# Side-chain preferences at an antibody interface with an ABM domain protein

The target was an ABM domain-containing protein from the Terrabacteria group. Its site combined helices, loops and a strand rich in charged side chains, and the binder was an antibody Fv with heavy (HC) and light (LC) variable domains.

Target sequence: MIVLVARYVTRPGMADRVEAAVREMITLSRQEEGCLRYEVNRSVERENEFLLYEVYRDEAALEAHRQSPHFRRIVQETIVPLLEQRERQFYRPVTP

Starting design: VH: QVQLQESGPGLVKPSETLSLTCTVSGFSHSGYFIHWVRQAPGKGLEWLGVIGTDEETSYNTPFTSRLTISVDTSKNQFSLKLSSVTAADTAVYYCARIDDGAFAHWGQGTLVTVSS VL: EIVLTQSPDFQSVTPKEKVTITCRASQSVSTYLHWYQQKPDQSPKLLIKHASTLESGIPSRFSGSGSGTDFTLTINSLEAEDAATYYCQQSYGYPLTFGQGTKLEIK

Residues were numbered sequentially along each chain, not by an antibody scheme. Nothing was measured in a laboratory: all structures and outcomes were computed predictions. Each candidate was made from, and compared with, the best design so far, here called the working design.

## The heavy chain around target Glu84

The first candidate carried HC I98H in CDR-H3, where the isoleucine lay against target Arg11 and Glu84. The mutation was flagged for a large predicted loss of affinity. The complex could not be modelled with confidence, so the new contacts were unknown, although a polar, flat ring may have been a poor substitute for a branched hydrocarbon.

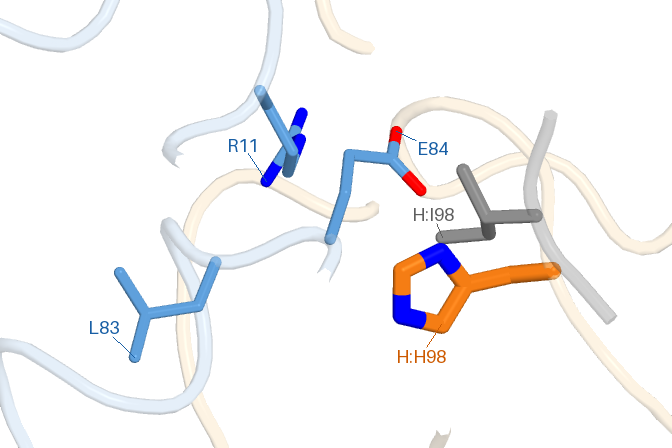
HC I98H with target Arg11, Leu83 and Glu84, showing the old side chain in gray, the new one in orange and target residues in blue. Each close-up shows one of several predicted models, with close polar atoms joined by dashes; only those that persist from model to model count as bonds in the text.

HC Y32F removed the hydroxyl from a CDR-H1 tyrosine that only grazed target Glu84. It seemed to leave predicted affinity intact and was not retained. Phenylalanine made the same marginal contact, suggesting that the hydroxyl contributed little.

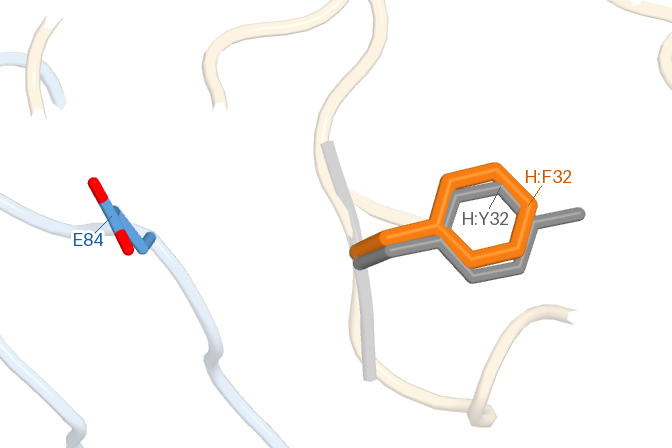
HC Y32F beside target Glu84.

## The CDR3 loops at target Pro81 and Arg11

LC Y94V replaced a CDR-L3 tyrosine that rested on target Pro81. Predicted affinity went up sharply, and this variant became the working design. Valine touched the same proline, so the contacts alone did not explain the gain. A compact nonpolar group may have fitted against the proline ring more easily than a bulky phenol.

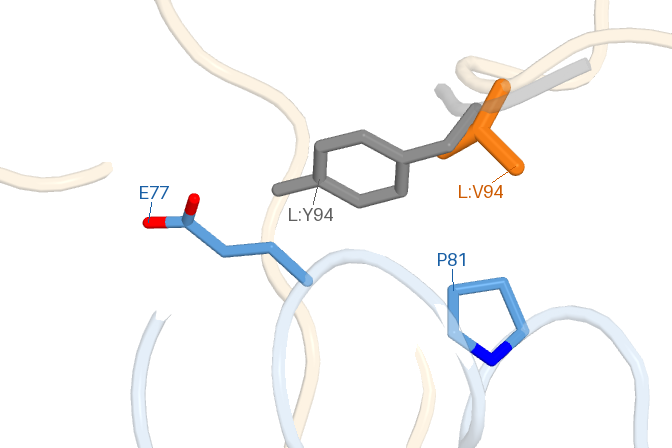
LC Y94V with target Glu77 and Pro81.

HC I98H was then tried with LC Val94 in place, again removing the isoleucine that met target Arg11 and Glu84. The prediction placed it below the working design. Histidine kept the contact with Arg11 but lost that with Glu84. Elsewhere, LC Tyr92 settled against target Arg17, and HC Asp99 no longer sat near the like charge of target Glu84. Neither change compensated, which suggested that isoleucine's fit against both of its partners mattered.

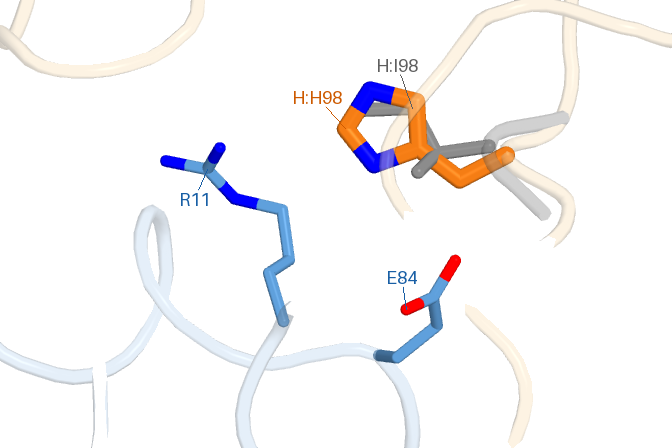
HC I98H with target Arg11 and Glu84.

## The CDR1 loops and the contact with target Arg17

LC T31S altered a CDR-L1 threonine that had no persistent contact with the target. Upon this mutation, the complex was predicted to form about as readily, and the working design was unchanged. Serine also found no lasting partner, so the missing methyl group probably lay outside the interface.

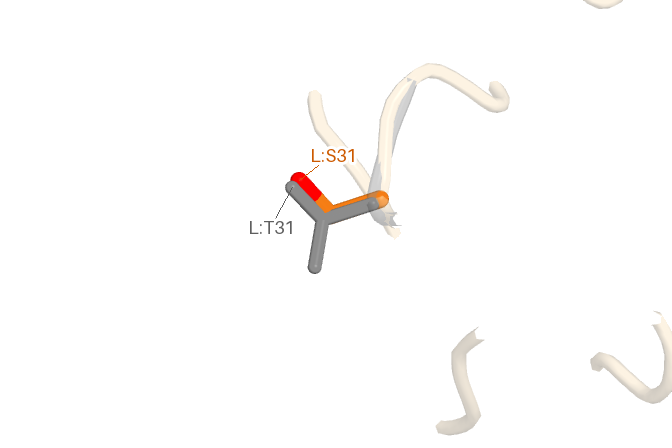
LC T31S, with no target residue near enough to be drawn.

HC G31N added a side chain to a CDR-H1 glycine whose backbone was hydrogen-bonded to that of target Arg86. If the binder took on this mutation, its engagement was expected to be impaired. Asparagine leaned on target Glu87 and LC Tyr32 gained contact with target Pro12, but the bond between the backbones disappeared. Glycine's small size or flexibility may have allowed that close approach to the strand.

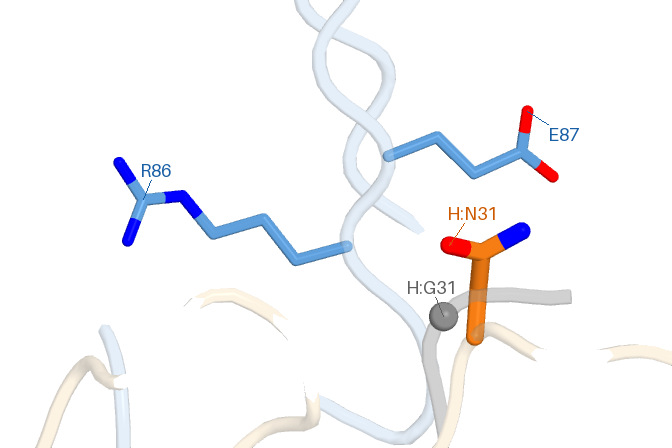
HC G31N with target Arg86 and Glu87.

HC G31N/LC Y92E paired the same glycine replacement with mutation of a CDR-L3 tyrosine whose backbone was hydrogen-bonded to target Arg17. The pair drew a flag for a large predicted loss of affinity. LC Glu92 kept that bond and added a salt bridge to Arg17, while HC Asp54 gained packing against target Arg88. HC Asn31 touched target Glu87 and bonded to the backbone of target Arg86, but without the original main-chain pairing. The loss exceeded that of HC G31N alone, for reasons the contacts did not reveal.

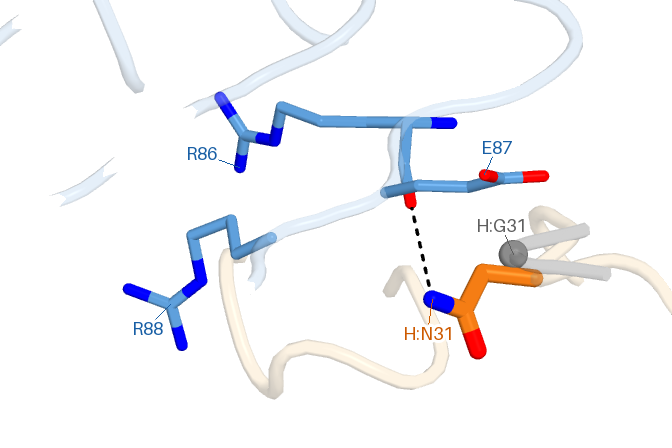
HC G31N, from the paired mutation, with target Arg86, Glu87 and Arg88.

## CDR-H2 and the surrounding loops

HC V50S/D100G changed a valine that brushed target Val80 and an aspartate whose backbone bonded to target Glu84. The pair seemed to diminish predicted affinity greatly. HC Gly100 preserved the backbone bond, but HC Ser50 had no stable contact. HC Glu56 also lost target Val80, and HC Ser58 lost its bond to target Gln76 and its packing against Pro81. CDR-H2 had apparently loosened from the helical surface, though neither mutation could be blamed individually.

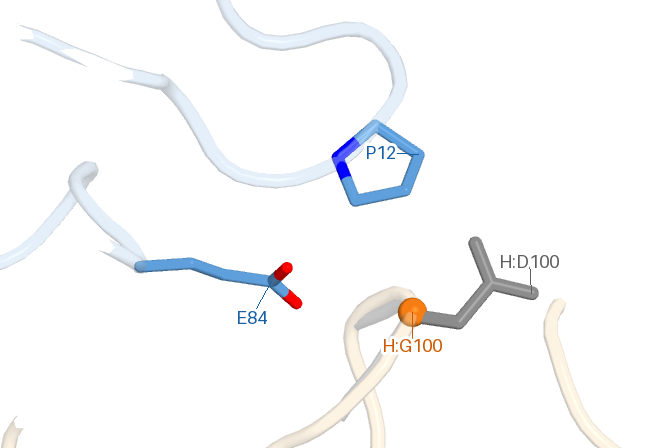
HC D100G with target Pro12 and Glu84.

In HC S58G/LC Y92R, the original serine had bonded to the backbone of target Gln76 and touched Val80 and Pro81, while the tyrosine's backbone had bonded to target Arg17. Predicted affinity for this variant went down. HC Gly58 only skimmed the target, and LC Arg92 kept its backbone bond but brought a positive charge close to Arg17. Either the lost serine contacts or the repulsion could have outweighed new packing of HC Trp47 on target Pro81 and LC Val94 on target Leu82.

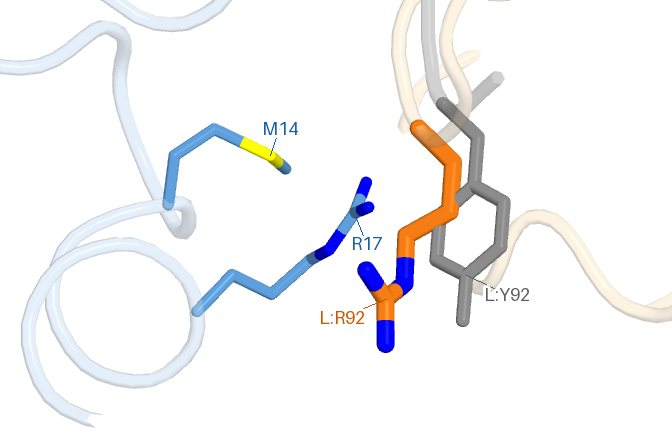
LC Y92R with target Met14 and Arg17.

HC E56D/D99R altered two acidic residues. HC Glu56 had formed salt bridges with target Arg66 and Arg86, bonded to Gln76 and lain against Phe71 and Val80, whereas HC Asp99 had sat near the negative charge of target Glu84. The prediction ranked this candidate above the working design, and both mutations were carried forward. The shorter HC Asp56 bridged target Arg86 and Arg88 and still touched Phe71 and Gln76, while HC Arg99 scarcely reached Glu84. HC Asp54 lost its packing on target Arg86, and HC Ser58 its bond to target Gln76. Relief of repulsion, the rearranged salt bridges or both may have produced the gain.

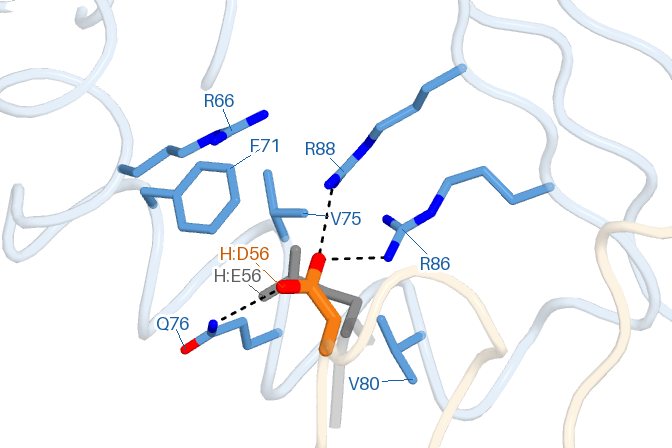
HC E56D among target Arg66, Phe71, Gln76, Val80, Arg86 and Arg88.

## Along the target strand and its approach

HC F33N/LC V94S replaced a phenylalanine that spanned target Val80 and Leu83 through Arg86, along with the valine on target Pro81. Upon these mutations, the complex was predicted to form far less readily. No reliable arrangement of the partners emerged. Small polar side chains probably could not replace the nonpolar packing, but the share of each mutation was unresolved.

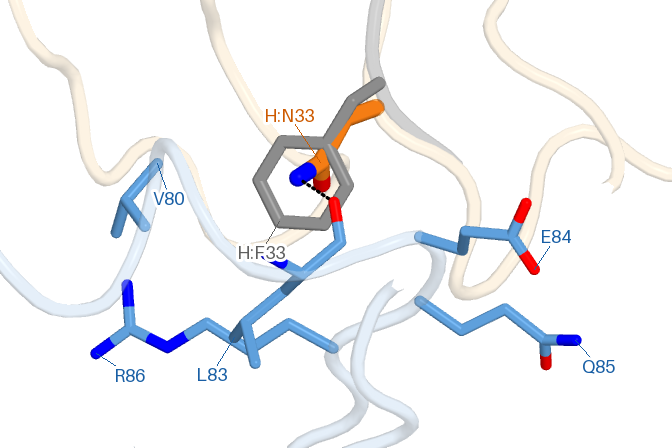
HC F33N with target Val80, Leu83, Glu84, Gln85 and Arg86.

HC D56R/D100L removed the aspartate bridging target Arg86 and Arg88 and the one whose backbone bonded to target Glu84. With these mutations, the binder's engagement was expected to be severely impaired. The Fv docked differently, with HC Arg56 forming a salt bridge to target Glu84 and HC Leu100 touching target Arg42. A positive charge facing two arginines plausibly disfavored the earlier orientation, although the leucine may also have contributed.

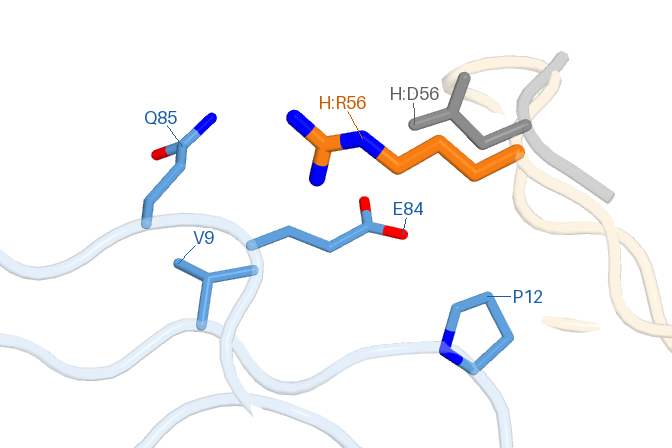
HC D56R, with the old binder laid onto the new pose, near target Val9, Pro12, Glu84 and Gln85.

## CDR-L3 and the heavy-chain backbone contact

LC Y92Q/L96F changed the tyrosine whose backbone bonded to target Arg17 and a leucine in faint contact with target Arg11. It was flagged for a predicted gain in affinity and became the working design. LC Gln92 added a side-chain hydrogen bond to Arg17 alongside the backbone bond, and LC Phe96 lay against Arg11. HC Val50 closed on target Val80, while LC Tyr32 lost packing on target Gly13. Aromatic rings pack well against arginine and amides accept its hydrogen bonds, so either mutation could have helped.

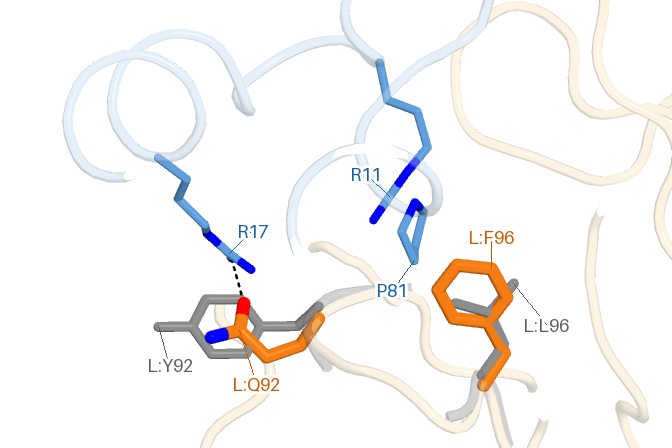
LC Y92Q/L96F with target Arg11, Arg17 and Pro81.

HC G31A/T57N replaced the glycine paired with the backbone of target Arg86 and a threonine that grazed target Gln76. The combination seemed to diminish predicted affinity. HC Asn57 formed hydrogen bonds to target Arg72 and HC Asp56 bonded to target Gln76, but HC Val50 lost its packing on target Val80. HC Ala31, like asparagine before it, touched target Glu87 and gave up the main-chain pairing, making it the likelier, though unproven, cause.

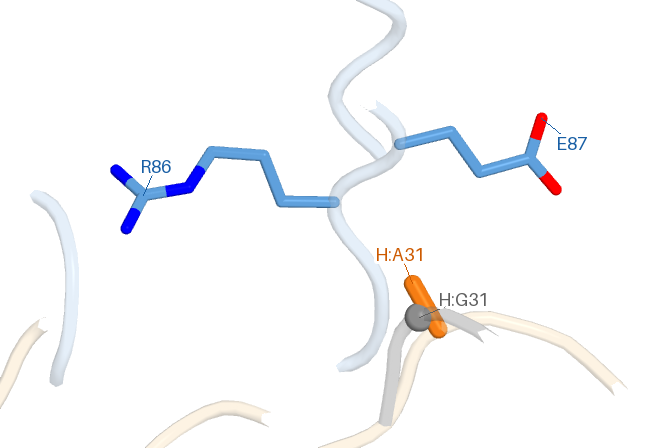
HC G31A with target Arg86 and Glu87.

LC Q92E put an acid in place of the glutamine hydrogen-bonded to target Arg17. Predicted affinity stayed about the same, and glutamine was retained. Glutamate kept the backbone bond and formed a salt bridge, whose benefit may have been offset by the cost of stripping water from the charges.

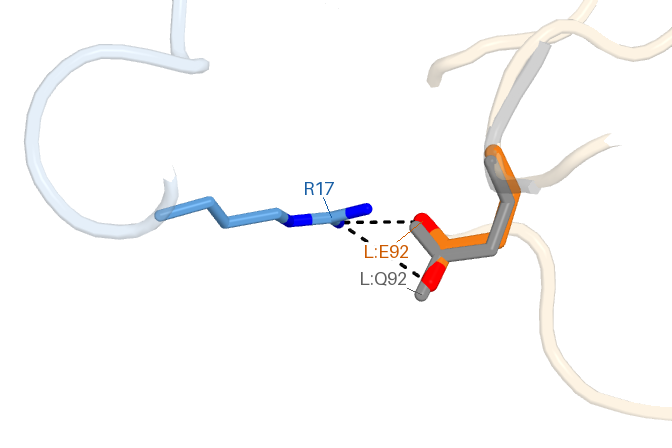
LC Q92E beside target Arg17.

## The interface as a whole

The best design overall carried HC E56D/D99R and LC Y92Q/Y94V/L96F. It ranked far above the starting design, and its interface was predicted with confidence.

Final design: VH: QVQLQESGPGLVKPSETLSLTCTVSGFSHSGYFIHWVRQAPGKGLEWLGVIGTDEDTSYNTPFTSRLTISVDTSKNQFSLKLSSVTAADTAVYYCARIRDGAFAHWGQGTLVTVSS VL: EIVLTQSPDFQSVTPKEKVTITCRASQSVSTYLHWYQQKPDQSPKLLIKHASTLESGIPSRFSGSGSGTDFTLTINSLEAEDAATYYCQQSQGVPFTFGQGTKLEIK

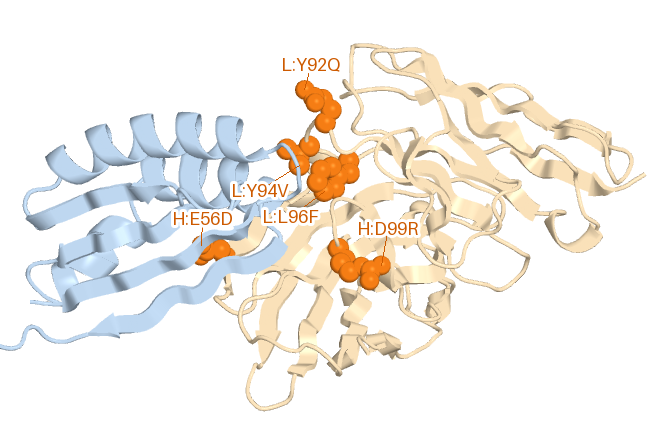
The final complex, with the target in pale blue, the binder in pale orange and the side chains that differ from the start as orange spheres.

Along the target strand, the predictions favored HC Gly31 for backbone pairing with target Arg86, aromatic HC Phe33 for broad packing, and aliphatic HC Ile98 against target Arg11 and Glu84. The preferred charge pattern set HC Asp54 and Asp56 opposite target Arg86 and Arg88, with no acid at HC position 99. On the light chain, compact Val94 against target Pro81 was the clearest single preference. LC Phe96 joined LC Ser91 at target Arg11, and either glutamine or glutamate at LC position 92 then suited target Arg17.

The predictions disfavored a side chain at HC position 31 and histidine at HC position 98. On the evidence of paired mutations only, they also argued against placing arginine opposite the target's arginines, making the nonpolar contacts polar, or giving up HC Ser58 and Asp100. New hydrogen bonds and salt bridges did not rescue candidates that had lost the backbone pairing with the strand.